Engineer: The target is a bacterial carboxypeptidase regulatory-like domain-containing protein.

Target sequence: MTFAEDEPEWDEEAADAMVGAVVLIGITVRRAEGDEQTQMHGVIQSADPHNGVEIILSGQREGETYRLPPDLGAFEPAAPGEYRLRSTGEVVVDPDFVTSWTVEAPPN

Starting minibinder sequence: NEEDEDEGGDEWLFVRVVVPDTADLEAVQRLYASIIERVDKAPNPLLVSRVVRRGGEWHIIYYIIEATRRVGTRIRERLLEEGFTEEQISIKPL

Co-folded model of the target and the binder:
């Protein structure tokens, strides 16, 4: 079932380099009536193969913890620029990474 | 009893299903969601996914936190019932 090349080793150097980085998080929330887009941003607090990537949110959700799976490949370098988060109206300048995910949770 | 803690709390379950990129992705995603919704869920489980298009295939990946071992077994059973093959399915705890 599992192939030798299907599961790369955890890249500890990449994980360590991500700590402290500013990340934009794009979430597609799947609902019965259709998908809804929401965005948030924050600072990566830790990246660990067992606990995943922990982000402390900034802006309107400052202080909230958001946890994503331990999948470093899902975090892509962001192009330089100003990013307006449509769901909040906040502007993030030169974030380090962007990551996009779909959530199958209840709306509330 | 008053020091009760959730068992199986922070384990991530990795689920990947691979289909040809000619498949109706939205239909497959809806089927996936319905299977996940029917699987035993702890209160407010974190269920996140992403889709990667690679080499003529869709790789549909789900990560489930607070998953028990039975969650993985039930997901596999339901996917097989819907006609996916063992080669299309990867499920493992992280």
């Amino acid at each position: 079932m599992t192939f030798a090349e299907d599961e790369p080793e955890w890249d500890e150097e990449a994980a360590d380099a991500m700590v402290g980085a500013v990340v934009l998080i794009g979430i597609t929330v799947r609902r019965a009536e259709g998908d809804e887009q929401t965005q948030m941003h924050g600072v990566i607090q830790s990246a660990d193969p067992h606990n995943g990537v922990e982000i402390i949110l900034s802006g309107q959700r400052e202080g909230e913890t958001y946890r994503l799976p331990p999948d470093l490949g899902a975090f892509e370098p962001a192009a330089p620029g100003e990013y307006r988060l449509r769901s909040t109206g906040e502007v993030v300048v030169d974030p380090d990474f962007v990551t996009s995910w779909t959530v199958e949770a209840p709306p509330n | 009893n008053e020091e009760d803690e959730d068992e199986g709390g922070d384990e991530w379950l990795f689920v990947r299903v691979v289909v040809p990129d000619t498949a109706d992705l939205e239909a497959v995603q809806r089927l996936y969601a319905s299977i996940i919704e029917r699987v035993d869920k702890a209160p407010n489980p974190l269920l996140v996914s992403r889709v990667v298009r690679r080499g003529g295939e869709w790789h549909i990946i789900y990560y489930i936190i607070e998953a028990t071992r039975r969650v993985g077994t039930r997901i596999r059973e339901r996917l097989l019932e819907e006609g996916f093959t063992e080669e299309q399915i990867s499920i493992k705890p992280l």

Analyst: Every structure and outcome here is predicted, and none is measured.

Engineer: Does the binder bind the target better with Y63K?

Analyst: No, it is predicted to bind worse. The edit replaces an aromatic ring on the binder's third strand with a flexible, positive side chain. Neither version has a reliable placement on the target, so contacts cannot explain the drop. The starting design remains the baseline.

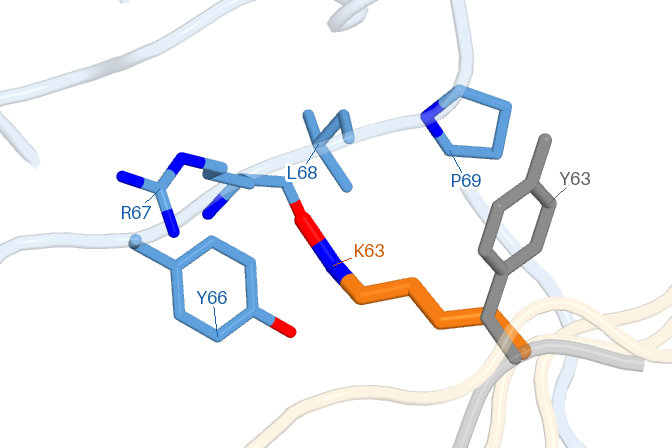
Y63K near target Tyr66, Arg67, Leu68 and Pro69, with the old binder laid onto the new pose, the old side chain gray, the new one orange and target residues blue. Dashes in these pictures mark polar contacts in a single prediction; only those that persist from model to model count as bonds in the text.

Engineer: If we swap in E11G, does the binder hold on any differently?

Analyst: Yes, it is predicted to hold on better. The binder now has a credible pose, with Gly11 in a loop just grazing target His50. Shedding glutamate's charge or bulk may help that loop settle. This candidate becomes the baseline.

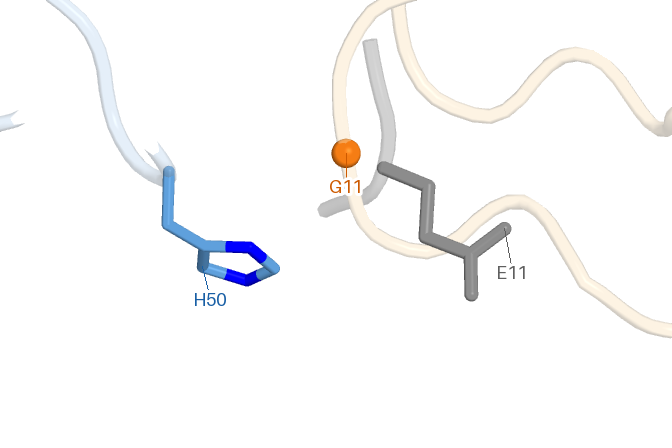
E11G beside target His50.

Engineer: After E37R, does it bind more or less avidly?

Analyst: Apparently neither; predicted binding looks unchanged. Glu37, on the binder's first helix, rests against target Pro107, while arginine forms a salt bridge with target Glu104. Binder Ile65 also meets target Arg67. The charges pair well but bring no net benefit, so Glu37 stays.

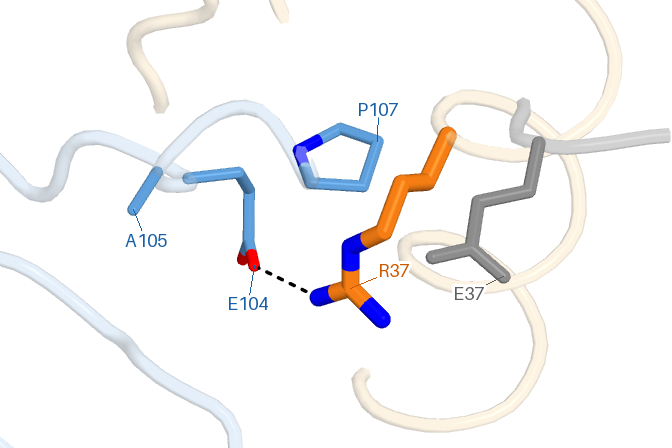
E37R with target Glu104, Ala105 and Pro107.

Engineer: Is E87R a gain-of-affinity edit?

Analyst: No, computed affinity is about the same. Binder Glu87 sits in a loop and only brushes target Ala4, and arginine finds no lasting partner. The position seems too peripheral for a charge reversal to matter, and the baseline stands.

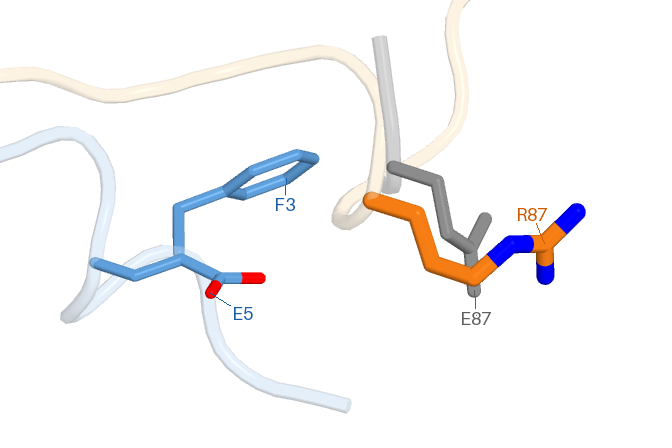
E87R near target Phe3 and Glu5.

Engineer: Does the binder do better with S49Y?

Analyst: No, predicted binding is worse. Ser49, on the binder's second strand, makes a backbone-to-backbone hydrogen bond with target Thr102. With tyrosine the pose becomes uncertain, perhaps because the ring crowds the paired strands. Serine stays.

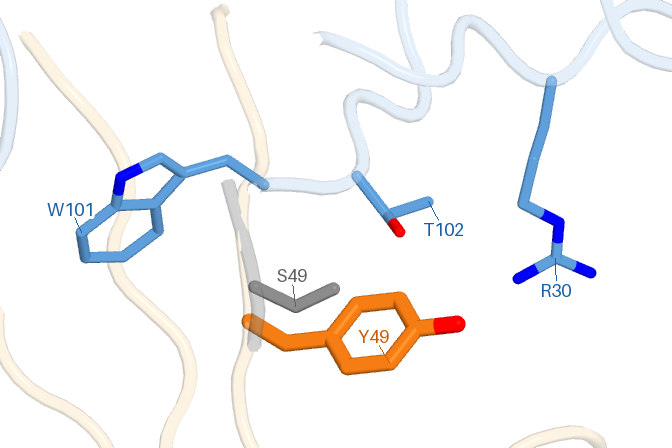
S49Y with target Arg30, Trp101 and Thr102.

Engineer: Does swapping in R50F change its hold?

Analyst: Yes, its predicted hold is far weaker. Arg50, on that same binder strand, forms a salt bridge with target Asp71 and lies against target Ala74 and Trp101. Phenylalanine leaves no dependable pose. It could supply packing but not the charge pairing, which is probably important. The edit is dropped.

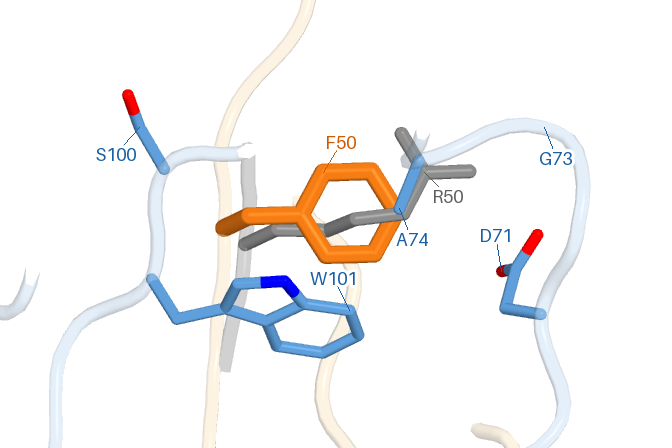
R50F among target Asp71, Gly73, Ala74, Ser100 and Trp101.

Engineer: Is binding more or less avid after E26D?

Analyst: Neither, by the prediction. This shortens an acidic side chain on the binder's first helix, and neither version keeps contact with the target. Binder Tyr63 picks up packing against target Pro70, with no evident benefit. The baseline is unchanged.

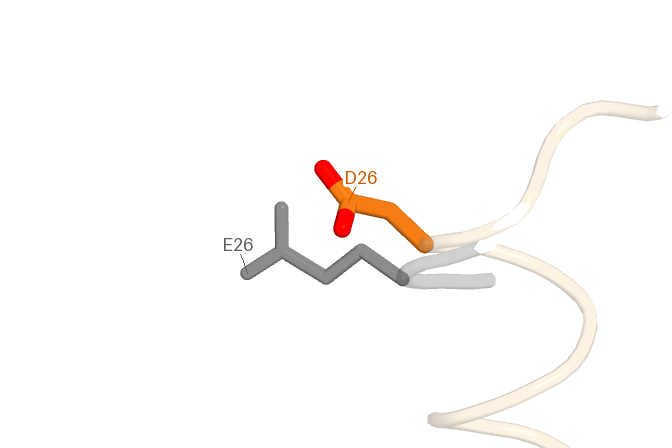
E26D, with the old binder laid onto the new pose and no target residue close enough to draw.

Engineer: Does Y63S raise affinity?

Analyst: No, predicted affinity stays about level. Binder Tyr63 packs against target Pro69, Asp71 and Trp101 and hydrogen-bonds to that aspartate; serine keeps only the proline contact. As the pose shifts, binder Phe14 reaches target Pro70 and Asp71, and binder Leu94 reaches target Trp10, while binder Trp12 leaves target Leu68. The gains may offset the losses. Tyr63 stays.

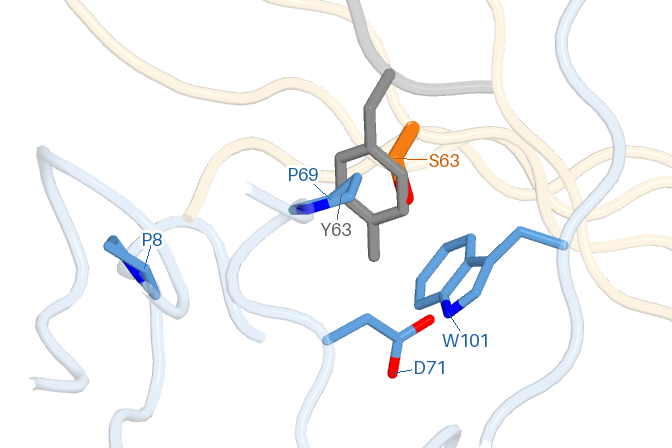
Y63S with target Pro8, Pro69, Asp71 and Trp101.

Engineer: Does it bind better with S90A?

Analyst: No, about the same in the prediction. Ser90, on the binder's fourth strand, hydrogen-bonds to the backbone of target Ala4. Alanine lacks the hydroxyl and has no persistent contact, which suggests that bond is dispensable. The edit is not carried forward.

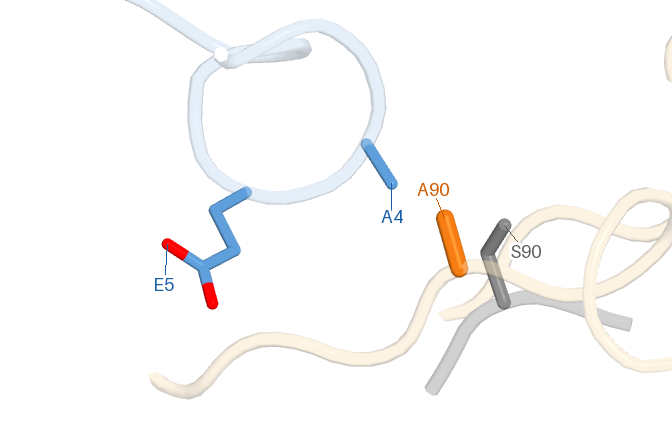
S90A beside target Ala4 and Glu5.

Engineer: If we swap in Y63D, does it hold on differently?

Analyst: Yes, it is predicted to lose much of its hold. The binder no longer docks convincingly. Aspartate would put a negative charge where tyrosine touches target Asp71, Pro69 and Trp101, so repulsion and the cost of burying charge are plausible causes. Neutral serine is tolerated here, whereas both charged replacements do harm. The baseline stands.

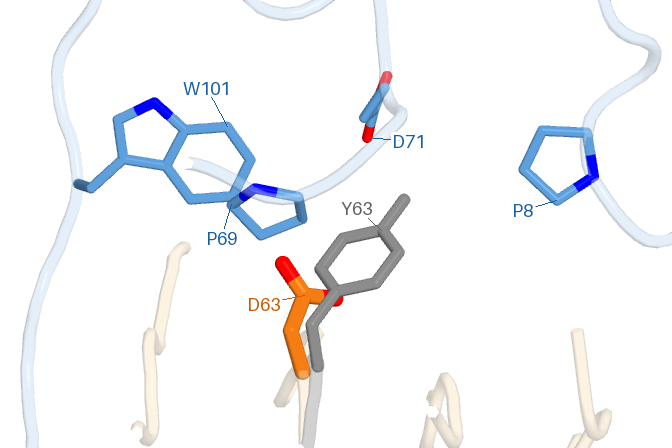
Y63D laid onto the earlier design's pose, with target Pro8, Pro69, Asp71 and Trp101.

Engineer: After Y32L, does it bind more or less avidly?

Analyst: More avidly, the prediction suggests. Neither residue at this site on the binder's first helix keeps contact with the target. The pose shifts and binder Trp12 loses its packing against target Leu68, so the contacts do not explain the gain. A smaller hydrophobic side chain might change how the helix sits within the binder. This candidate is the new baseline.

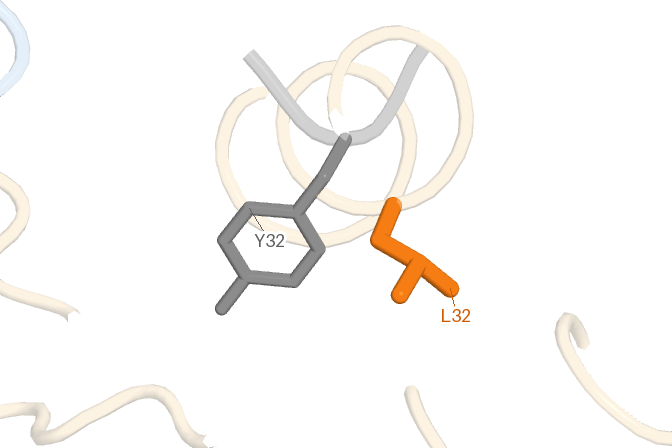
Y32L, with no target residue near enough to show.

Engineer: Is G11S a gain-of-affinity edit?

Analyst: No, modelled affinity is essentially unchanged. Serine loses the binder loop's faint touch on target His50 at no apparent cost. The earlier gain here therefore probably reflects removing glutamate more than any special flexibility of glycine. Gly11 stays.

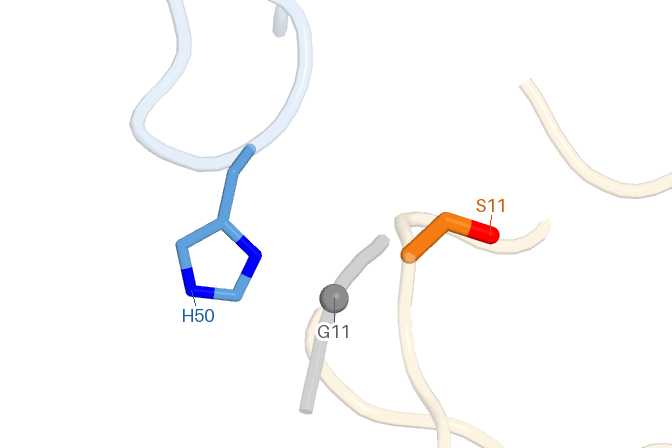
G11S beside target His50.

Engineer: Does the binder bind better with W12I?

Analyst: No, it is predicted to bind far worse. Trp12, on the binder's first strand, hydrogen-bonds to the backbone of target His50 and lies against target Pro69 and Pro70. With isoleucine, no reliable pose emerges. Its side chain offers neither a broad aromatic face for the prolines nor a hydrogen-bond donor, which may explain the loss. Tryptophan is retained.

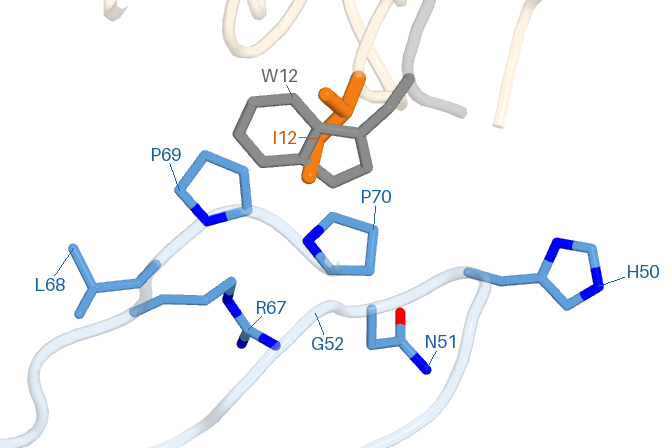
W12I among target His50, Asn51, Gly52, Arg67, Leu68, Pro69 and Pro70.

Engineer: With L47I swapped in, is the hold any different?

Analyst: Yes, the predicted hold is far better. On the binder's second strand, both residues pack against target Glu104 and share a backbone hydrogen bond with it, but the pose shifts. Binder Ser49 gains a hydrogen bond to that glutamate, binder Tyr62 packs against it, and binder Trp12 regains target Leu68.

Lost are the hydrogen bonds from binder Trp12 to target His50 and binder Gln29 to target Arg30, along with binder Leu46's packing against target Val103. Isoleucine branches close to the backbone and favors strands, so it may steady the pairing. This candidate becomes the baseline.

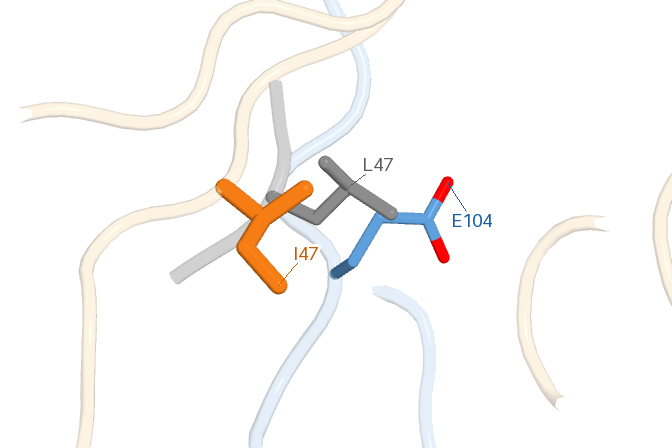
L47I beside target Glu104.

Engineer: Does A67G make binding more or less avid?

Analyst: Less avid, as modelled. Neither residue in this binder loop has a lasting target contact. Binder Gln29 recovers its hydrogen bond to target Arg30, but binder Ser49 and Tyr62 let go of target Glu104. Glycine may loosen the loop and disturb the interface indirectly. Alanine stays.

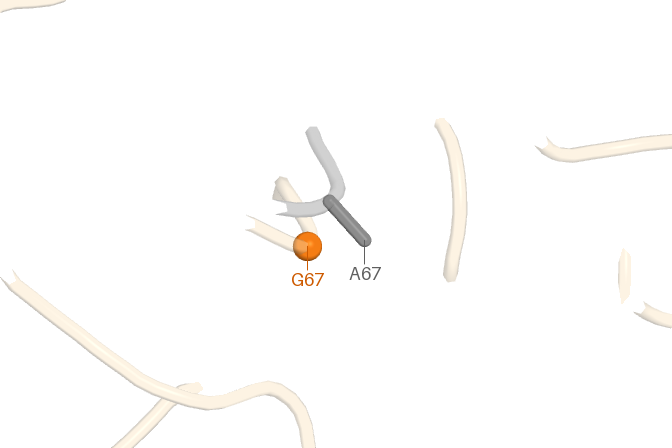
A67G, with no target residue within drawing distance.

Engineer: Does S49T improve affinity?

Analyst: No, it sharply reduces predicted affinity. Binder Ser49 hydrogen-bonds to target Glu104 as well as the backbone of target Thr102, while the threonine candidate cannot be placed with confidence. Threonine keeps the hydroxyl and adds only a methyl group, which suggests little tolerance for bulk. The edit is dropped.

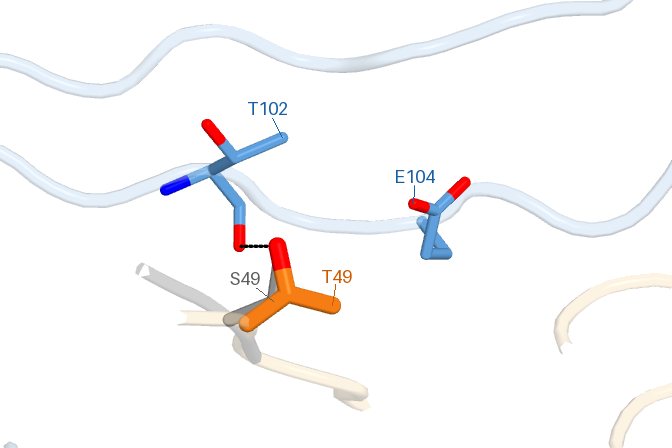
S49T with target Thr102 and Glu104.

Engineer: Is binding better with S49L?

Analyst: No, it is predicted to be far worse. Leucine keeps the backbone bond to target Thr102 and packs against it, but cannot make serine's hydrogen bond to target Glu104. Elsewhere, binder Trp12 meets target Asn51, and binder Leu94 replaces binder Asp10 in hydrogen-bonding to target His50. All three larger replacements fare worse, so small size seems to matter. Ser49 stays.

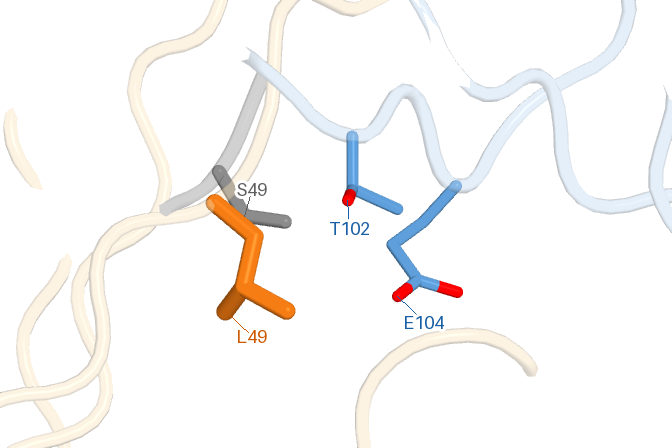
S49L with target Thr102 and Glu104.

Engineer: If we swap in I65Y, does the binder hold on differently?

Analyst: Yes, it is expected to hold on better. Ile65, on the binder's third strand, packs against target Arg67. Tyrosine keeps that packing and adds a hydrogen bond, a plausible source of the gain, since a ring and a hydroxyl both suit arginine.

Binder Trp12 also gains target Asn51, and binder Lys92 meets target Glu7. Against that, binder Asp10 loses its bond to target His50, while target Glu104 loses binder Ser49 and Tyr62 and ends up near the like charge of binder Glu37. The edit joins the baseline.

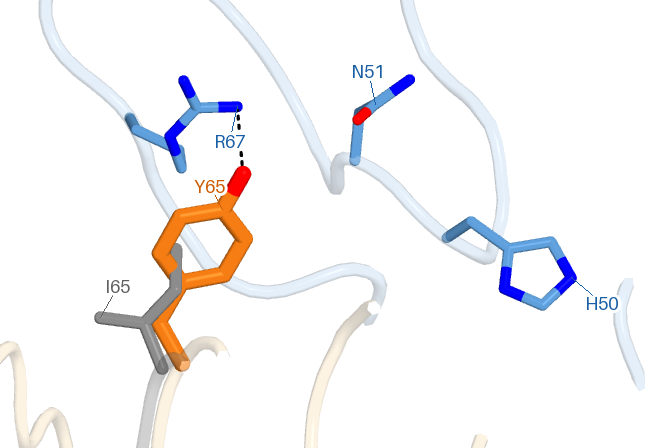
I65Y with target His50, Asn51 and Arg67.

Engineer: After S90T, does it bind more or less avidly?

Analyst: Apparently neither; computed binding is much the same. Binder Ser90 has no persistent target contact in this baseline, and the slightly larger threonine only skims target Asp6. Serine stays.

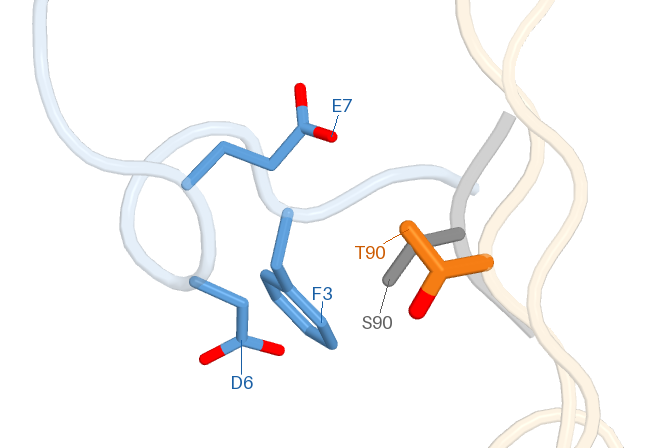
S90T near target Phe3, Asp6 and Glu7.

Engineer: Which candidate comes out best overall?

Analyst: The one carrying E11G+Y32L+L47I+I65Y. It is predicted to bind far better than the start, with a confidently modelled interface.

Its sequence: NEEDEDEGGDGWLFVRVVVPDTADLEAVQRLLASIIERVDKAPNPLIVSRVVRRGGEWHIIYYIYEATRRVGTRIRERLLEEGFTEEQISIKPL

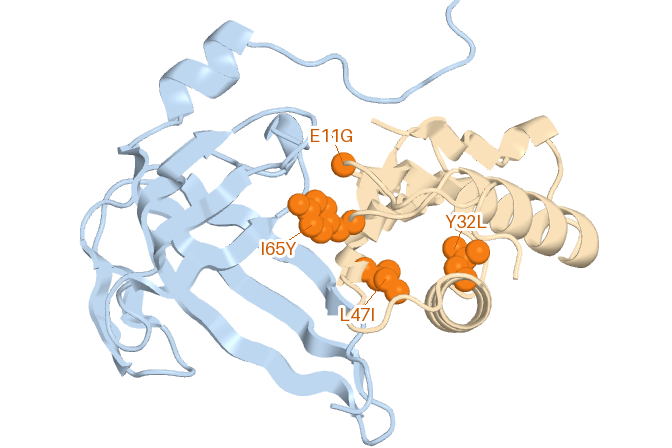
The whole final complex, with the target pale blue, the binder pale orange and the side chains changed by E11G+Y32L+L47I+I65Y as orange spheres.

Engineer: What does this target want from a binder?

Analyst: The predictions favor a strand that pairs with the target's own, through backbone bonds from binder Ile47 to target Glu104 and binder Ser49 to target Thr102. Isoleucine outdoes leucine at the first site, and small serine does best at the second. Between them, hydrophobic Val48 of the binder lies against target Pro69, Trp101 and Val103, while positive Arg50 of the binder pairs with target Asp71.

Around that strand, they favor aromatic side chains that also hydrogen-bond: binder Trp12 against target Asn51 and Arg67 through Pro70, and binder Tyr65 against target Arg67. Binder position 63 accepts neutral tyrosine or serine. Away from the main contacts, the binder does well with glycine or serine at 11, leucine at 32 and alanine rather than glycine at 67.

The changes to avoid in the binder, going by the predictions, are enlarging Ser49, putting a charge at 63, and giving up the ring of Trp12 or the charge of Arg50.